Engineer: The target is the transcription negative regulator ChrR, with this sequence: MKNRASHLSLTPDAIADIPESEWQDFRPGVSLYPLHGEPPGRQSSALLRYQPGASVPGHTHLGVEHIFVIQGSQEDENGYYPTGTLLISPIGSSHHVTSVEGCIVLAVWSDGIQVE

The starting antibody Fv, numbered sequentially along each chain, is: VH: DVQLQESGPSLVKPSQTLSLTCSVTGDSTARGAWSWIRKFPGNRLEYMGFVDYKDQTIYNPSLKSRISITRDTSKNQYYLDLNSVTTEDTATYYCANNALLYWGQGTLVTVSA VL: DIVLTQSPATLSVTPGNSVSLSCRASQSIRKVLHWYQQKSHESPRLLIKYANRLLSGIPSRFSGSGSGTDFTLSINSVETEDFGMYFCQQDLTDNTTFGGGTKLEIK

A model of the two together, with the target as the first chain:
């Protein structure tokens, strides 16, 4: 159980200073820093960090997913998403995600994802 | 600019281990992920696998019992070891970054007695 | 495994004419299909991501279309530098696979 102080703020400097030991493996090339709940599960959030060339295989969103690109960029079959993009994926949508240059994104899941 | 170059033997005997080196310039093997791909004489391409910055790997299931991909960040290199080769492993071997944007020139390895 | 079948195996064309190359997947891969060109004595070169997204620096005479199981690479007004092998790749799953290739040669 992760019990944080009364509020959490993540400035760019704070993100840069997250110790490597606090990044969890999500899959090869993609790391997860949990923010709330049990990411990528129901009512959860995390930072996802993609190494250059990393990908997440095809998956379906079991609820709405919000992705905000904090650093770098990512892309899927629907477009290319530079830093500052907010991507909202509706329930039942699917995609494959890759990041050529690497990225850090905020991910927020209402109901999580199902890998295909 | 990112450049990759394969090196290693061009002839390997059956049952031996095929060992190749990829030298990387313009990027660091300490980050990202690094792939091996091969092309058989009939022009069939096969993705072999990758190693990432935490030494995690994903291998082609058909090779999983025989393949090892490792790296040495102090030399900025990564390696392919393929055990127990047969003549069916004769191919041109390419190293590439994980996005498959930057490829080495390829090196032909012949497995023959 | 997801099998990609490319056709025809060889396509002969006179420069200036247009061609279409086919790639068919054994099951739906939605749009997660990439196209590569490989000329003689060169490494493969990525042309198109996600069925229809042309990479920077690739001539606009190349285009891609398709979704699901049937995909097409089109070359409008083939030029002499376009001859060589063309491969499709599905990248939907961690077990990524390539098609058998189409050789584009001068007629």
């Amino acid at each position: 159980m992760k019990n944080r102080a009364s509020h959490l703020s993540l400035t760019p400097d704070a993100i840069a200073d997250i110790p490597e030991s606090e990044w969890q493996d999500f899959r090869p090339g993609v790391s997860l820093y949990p923010l709330h709940g049990e990411p990528p599960g129901r009512q959860s959030s995390a930072l996802l960090r993609y190494q250059p060339g990393a990908s997440v295989p095809g998956h379906t969103h079991l609820g709405v997913e919000h992705i905000f690109v904090i650093q770098g960029s990512q892309e899927d079959e629907n477009g290319y998403y530079p830093t500052g993009t907010l991507l909202i994926s509706p329930i039942g949508s699917s995609h494959h995600v890759t990041s050529v240059e690497g990225c850090i994104v905020l991910a927020v899941w209402s109901d999580g994802i199902q890998v295909e | 600019d990112v450049q990759l170059q394969e090196s290693g033997p061009s002839l390997v005997k059956p049952s031996q281990t095929l060992s190749l080196t990829c030298s990387v310039t313009g990027d660091s093997t300490a980050r990202g992920a690094w792939s091996w791909i091969r092309k058989f004489p009939g022009n069939r391409l096969e993705y072999m696998g990758f190693v990432d910055y935490k030494d995690q790997t994903i291998y082609n299931p058909s090779l999983k019992s025989r393949i090892s991909i490792t790296r040495d960040t102090s030399k900025n290199q990564y390696y392919l070891d393929l055990n127990s080769v047969t003549t069916e492993d004769t191919a041109t071997y390419y190293c590439a970054n994980n996005a498959l944007l930057y490829w080495g020139q390829g090196t032909l390895v012949t497995v023959s007695a | 495994d997801i099998v990609l079948t490319q056709s025809p195996a060889t396509l002969s064309v006179t420069p200036g004419n247009s061609v279409s190359l086919s790639c068919r997947a054994s099951q739906s891969i939605r749009k997660v299909l990439h196209w590569y060109q490989q000329k003689s004595h060169e490494s493969p070169r990525l042309l198109i991501k996600y069925a229809n997204r042309l990479l920077s620096g690739i001539p606009s005479r190349f285009s891609g279309s398709g979704s699901g199981t049937d995909f097409t690479l089109s070359i409008n007004s083939v030029e002499t530098e376009d001859f060589g092998m063309y491969f499709c790749q599905q990248d939907l799953t961690d077990n990524t696979t390539f098609g058998g290739g189409t050789k584009l040669e001068i007629k």

Analyst: All structures here, and all judgments of whether binding rises, falls or holds, are computed rather than measured.

Engineer: Do tryptophan in place of heavy Phe50 and serine in place of light Arg30 tighten or loosen the modelled complex?

Analyst: They loosen it greatly, leaving no reliable pose. In the parent sequence, Phe50 rests on target Pro28, and Arg30 forms salt bridges with target Glu77 and Glu116. Serine cannot pair charges and tryptophan may crowd the proline, but their effects cannot be separated.

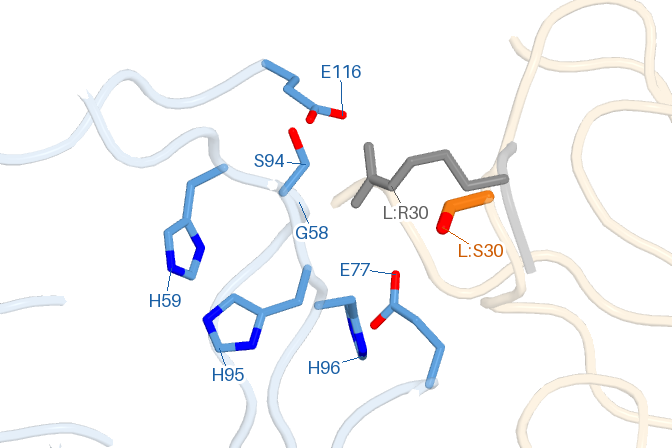
Serine in place of light Arg30, overlaid on the parent pose near target Glu77 and Glu116, with old side chain gray, new orange and target blue. These views use one predicted model apiece and draw its polar contacts as dashes; some don't hold up in repeat predictions, and the text doesn't count them.

Engineer: How does a variant with aspartate in place of heavy Gly32 compare with the parent sequence?

Analyst: It is predicted to bind far more weakly, with no dependable placement. The glycine backbone hydrogen-bonds to target Gln51 from CDR-H1, and a side chain may disturb that close approach.

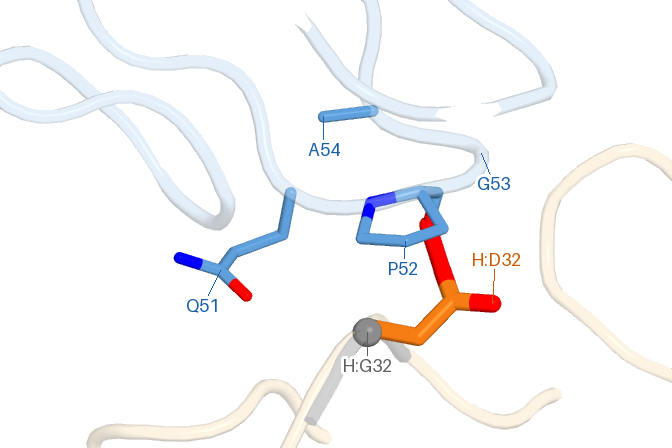
Aspartate in place of heavy Gly32, near target Gln51 and Pro52.

Engineer: What is the verdict on phenylalanine in place of light Leu92?

Analyst: Much looser in the model, and the pose is uncertain. Leu92, in CDR-L3, bonds backbone to backbone with target Gly58. Phenylalanine could do that too, so the contact does not explain the loss.

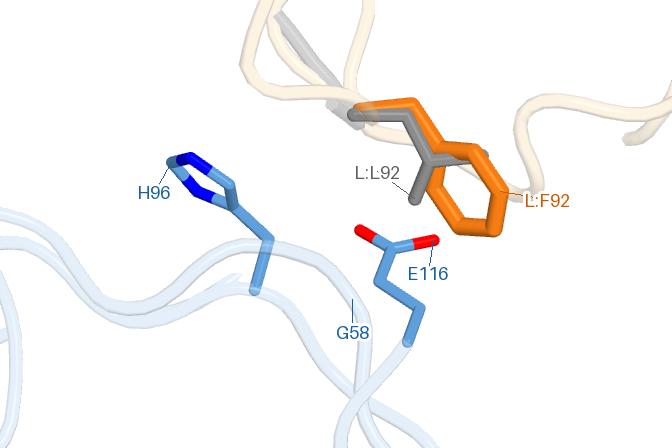
Phenylalanine in place of light Leu92, near target Gly58 and His96.

Engineer: Might aspartate in place of heavy Ala33 bind more poorly?

Analyst: No, it is predicted to bind better, and it enters the parent sequence. Alanine only grazes target Pro52, whereas aspartate makes a backbone hydrogen bond with it and packs against target Ala54. Heavy Asp52 also gains packing on target Pro28 and Gly29. Closer seating seems to matter more than the charge.

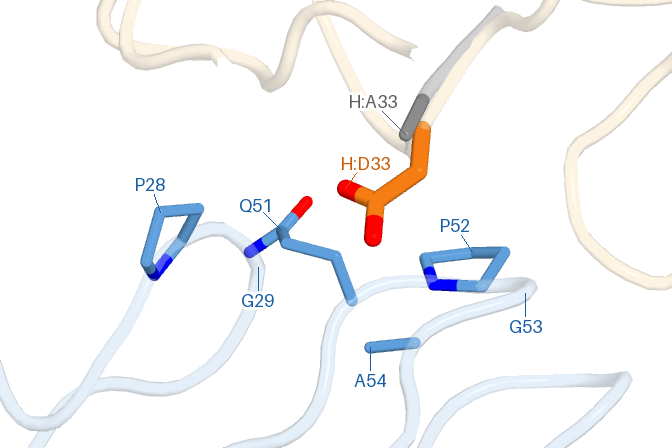
Aspartate in place of heavy Ala33, near target Pro52 and Ala54.

Engineer: Take valine in place of heavy Ala99, histidine in place of light Thr93 and lysine in place of light Thr96. Does the complex tighten or loosen?

Analyst: The modelled complex tightens, and all three carry forward. In CDR-H3, Val99 packs on target Gly53, where alanine met target Val100. His93 lies against target Glu116, whereas threonine hardly reached target Pro57. Light position 96 makes no lasting contact either way. Added packing may help, but no substitution earns individual credit.

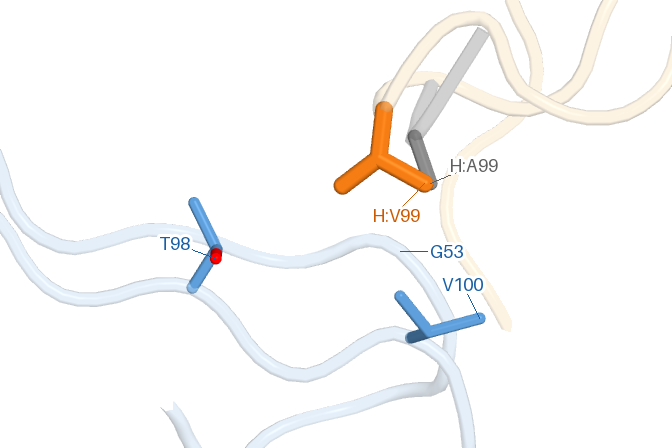
Valine in place of heavy Ala99, near target Gly53 and Val100.

Engineer: Describe binding with serine in place of heavy Asn98 and proline in place of light Arg53.

Analyst: Predicted binding is far weaker, without a settled pose. Asn98 only brushes target Gly53, but Arg53 forms a salt bridge with target Glu75 and hydrogen-bonds to the backbone of target Asp76 and Glu77. Proline offers neither charge nor donors, making it the likelier cause.

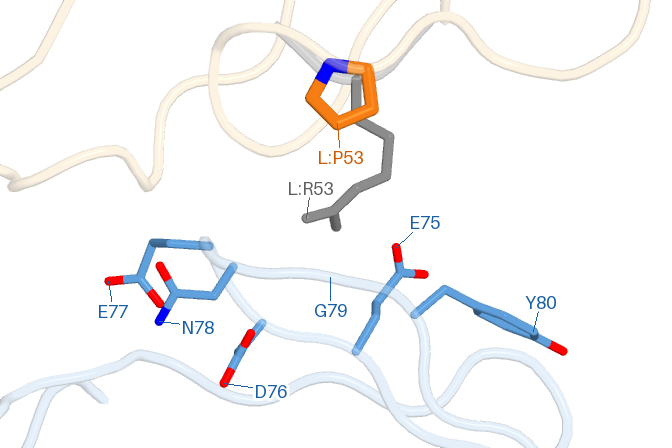
Proline in place of light Arg53, overlaid on the parent pose near target Glu75, Asp76 and Glu77.

Engineer: Tryptophan in place of heavy Gly32 with histidine in place of heavy Gln56: tighter, looser or the same?

Analyst: Far looser by prediction, with no credible pose. Gln56 normally packs on target Pro28, so its replacement may contribute. Still, a second setback at Gly32 fits the idea that there is little room beside target Gln51.

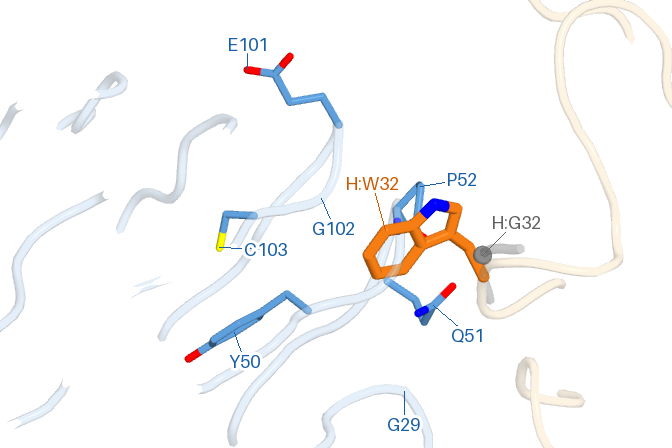
Tryptophan in place of heavy Gly32, overlaid on the parent pose near target Gln51 and Pro52.

Engineer: Should we expect poorer binding from methionine in place of heavy Phe50, histidine in place of light Tyr50 and lysine in place of light Arg53?

Analyst: Yes, much poorer binding is expected, and the model cannot place the antibody reliably. Tyr50, in CDR-L2, lies across target Glu75, Asp76 and Glu77 and hydrogen-bonds to target His96 and Thr98. Histidine has less reach, lysine lacks arginine's spread of donors, and methionine removes the ring against target Pro28. Any of these could matter.

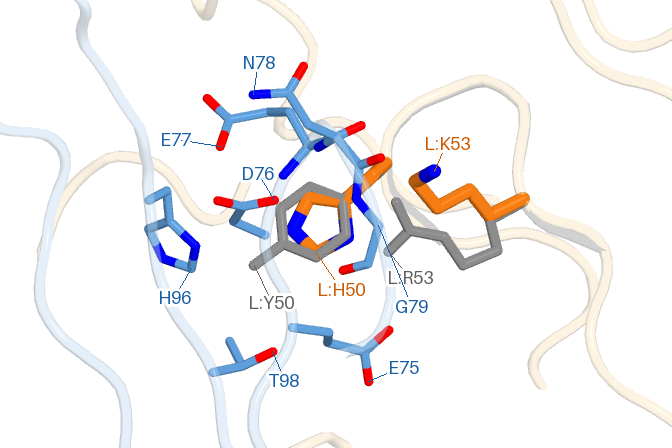
Histidine in place of light Tyr50 and lysine in place of light Arg53, overlaid on the parent pose near target Glu75, Glu77 and His96.

Engineer: Is the complex tightened or loosened by leucine in place of heavy Arg31, phenylalanine in place of heavy Leu101 and leucine in place of light Val32?

Analyst: It loosens sharply in the model, and no clear pose emerges. Arg31 packs on target Pro52, Leu101 skims target Val100, and Val32 sits against target Glu77 and His96. Extra bulk may fit badly, but the cause is unresolved.

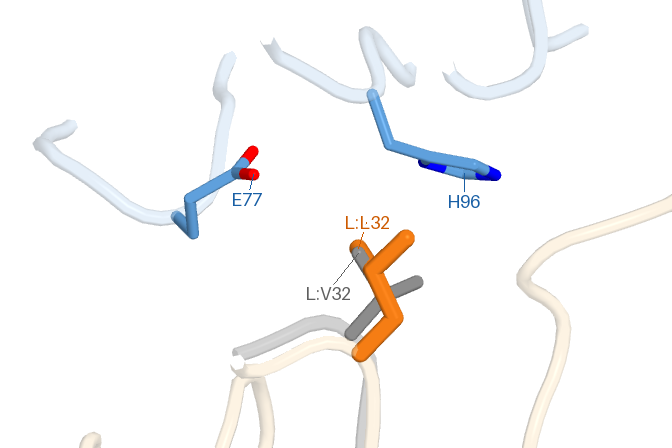
Leucine in place of light Val32, near target Glu77 and His96.

Engineer: How does binding compare with tyrosine in place of heavy Arg31, leucine in place of heavy Phe50 and lysine in place of light Val32?

Analyst: It is computed to be far weaker, again without a trustworthy pose. Lysine might seem to suit target Glu77, but it replaces a compact packing residue, while the side chains against target Pro52 and Pro28 change too. Blame cannot be divided.

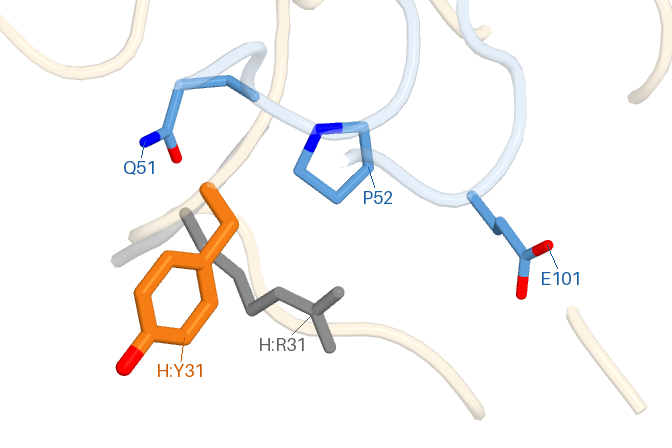
Tyrosine in place of heavy Arg31, overlaid on the parent pose near target Gln51 and Pro52.

Engineer: What is your verdict on leucine in place of heavy Asp33 with glycine in place of heavy Tyr53?

Analyst: Tighter, as predicted, and both join the parent sequence. Leucine keeps aspartate's contacts and adds packing on target Gln51. Tyrosine's hydrogen bonds to target Glu20 and Arg49 go, but the new glycine's backbone bonds to target Gln51, as does heavy Asp52. Heavy Lys54 gains a salt bridge with target Glu20. Removing the ring may let both loops close around the glutamine, though neither substitution is isolated.

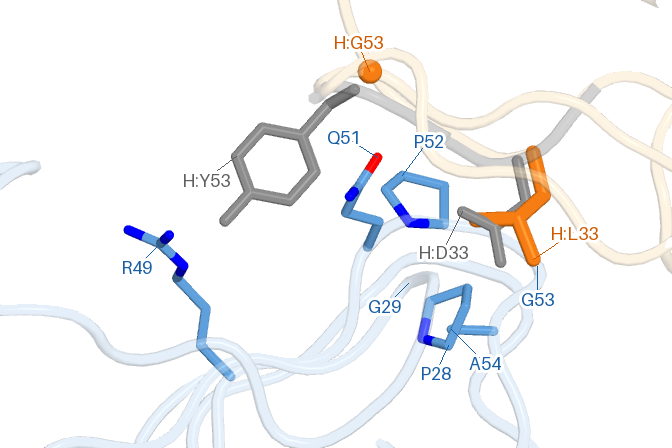
Leucine in place of heavy Asp33 and glycine in place of heavy Tyr53, near target Arg49, Gln51 and Pro52.

Engineer: Might phenylalanine in place of heavy Leu33 weaken binding?

Analyst: Yes, a large loss is predicted. The ring reaches target Pro28 and Gly29 but gives up leucine's packing on target Gln51 and the backbone bond to target Pro52. Heavy Asp52 and Gly53 also lose their bonds to that glutamine. The ring apparently costs more in hydrogen bonds than it returns in packing.

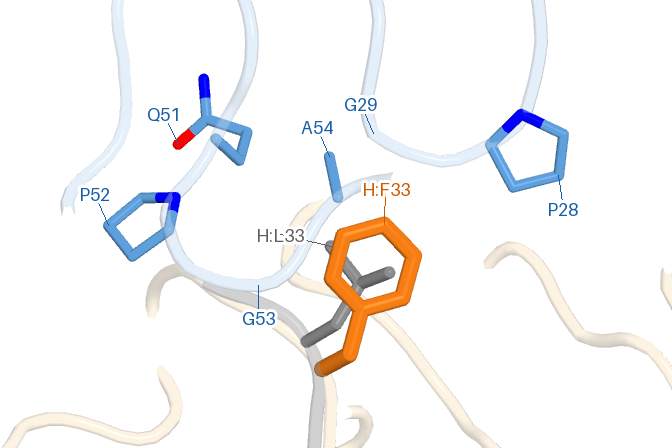
Phenylalanine in place of heavy Leu33, near target Pro28, Gly29 and Gln51.

Engineer: Does that same substitution tighten or loosen the complex alongside aspartate in place of light Lys49 and tyrosine in place of light Leu92?

Analyst: The modelled complex loosens greatly and has no convincing pose. Phe33 is already unfavorable alone, aspartate puts a like charge where framework Lys49 paired with target Glu75, and tyrosine again brings a ring to the position that bonds with target Gly58.

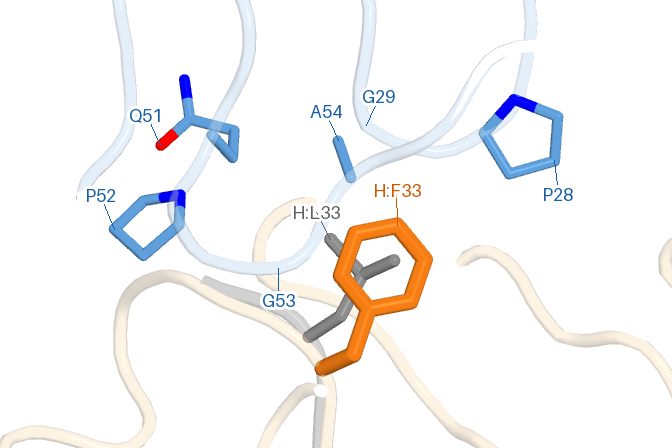
Phenylalanine in place of heavy Leu33, near target Gln51, Pro52 and Ala54.

Engineer: Describe the variant with serine in place of heavy Asn98, isoleucine in place of light Val32 and leucine in place of light Tyr50.

Analyst: It is predicted to bind more weakly than the parent sequence. Serine keeps the bond to the target Gly53 backbone, and isoleucine still packs on target Glu77 and His96. Leucine, however, touches only target Glu75 and loses all of tyrosine's hydrogen bonds, which probably explains this step.

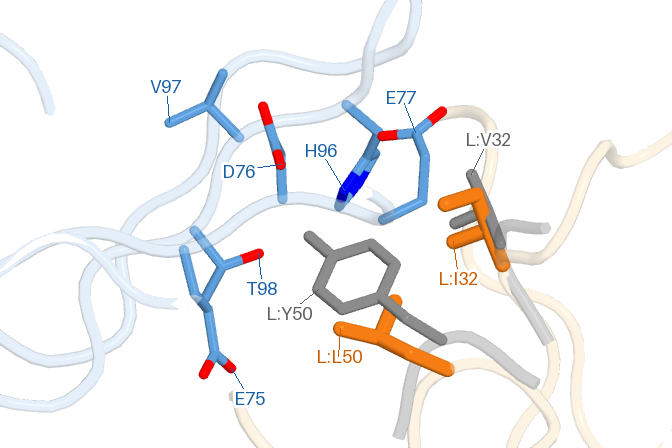
Leucine in place of light Tyr50 and isoleucine in place of light Val32, near target Glu75, Glu77 and His96.

Engineer: Asparagine in place of heavy Asp52, serine in place of light Arg30 and phenylalanine in place of light Tyr50: tighter, looser or the same?

Analyst: Much looser in the prediction. Asparagine loses the hydrogen bonds to target Gly29 and Gln51. Serine trades two salt bridges for a hydrogen bond to target Glu77. Phenylalanine keeps tyrosine's packing but, lacking the hydroxyl, loses the bonds to target His96 and Thr98. All three shed polar contacts and may share the cost.

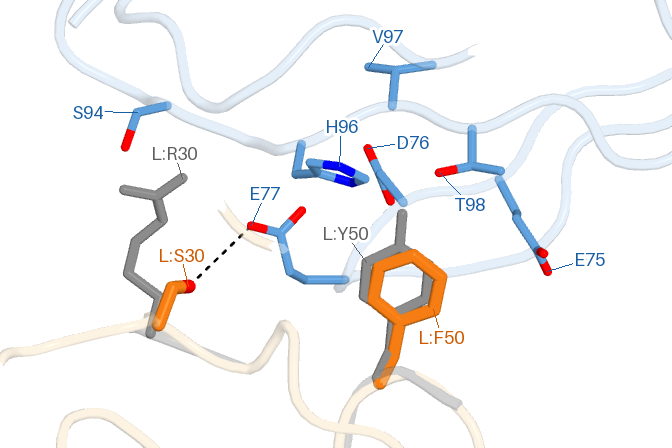
Phenylalanine in place of light Tyr50 and serine in place of light Arg30, near target Glu77, His96 and Thr98.

Engineer: Which design is best overall?

Analyst: The one carrying heavy Leu33, Gly53 and Val99 with light His93 and Lys96. It is predicted to bind far better than the start, with a confidently modelled interface: VH: DVQLQESGPSLVKPSQTLSLTCSVTGDSTARGLWSWIRKFPGNRLEYMGFVDGKDQTIYNPSLKSRISITRDTSKNQYYLDLNSVTTEDTATYYCANNVLLYWGQGTLVTVSA VL: DIVLTQSPATLSVTPGNSVSLSCRASQSIRKVLHWYQQKSHESPRLLIKYANRLLSGIPSRFSGSGSGTDFTLSINSVETEDFGMYFCQQDLHDNKTFGGGTKLEIK

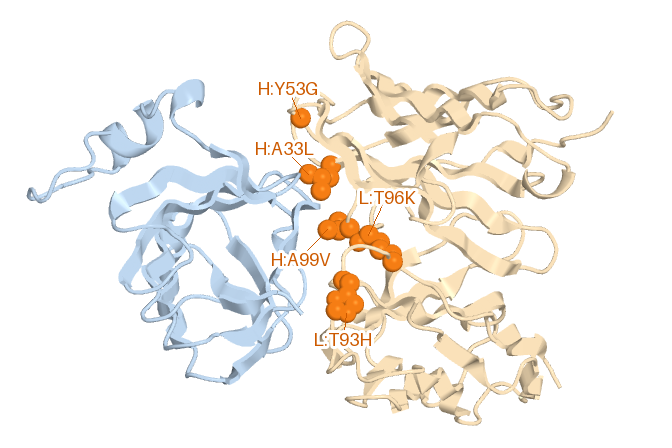
The final complex, with target pale blue, binder pale orange and side chains that differ from the start as orange spheres.

Engineer: What does this target want from a binder?

Analyst: The predictions favor a close heavy-chain fit along target Gln51 to Ala54: glycine at heavy 32 and 53, leucine at 33 and a hydrogen-bonding aspartate at 52, with Phe50 resting on target Pro28. On the light chain, they favor positive Arg30, Lys49 and Arg53 facing target Glu75, Glu77 and Glu116, and Tyr50 supplying both a ring and a hydroxyl beside target His96 and Thr98.

They argue against aspartate at heavy 32 and phenylalanine at heavy 33 or light 92, each costly alone. Removing the light chain's positive charges or tyrosine hydroxyl also looks unfavorable, though that evidence comes only from combined substitutions.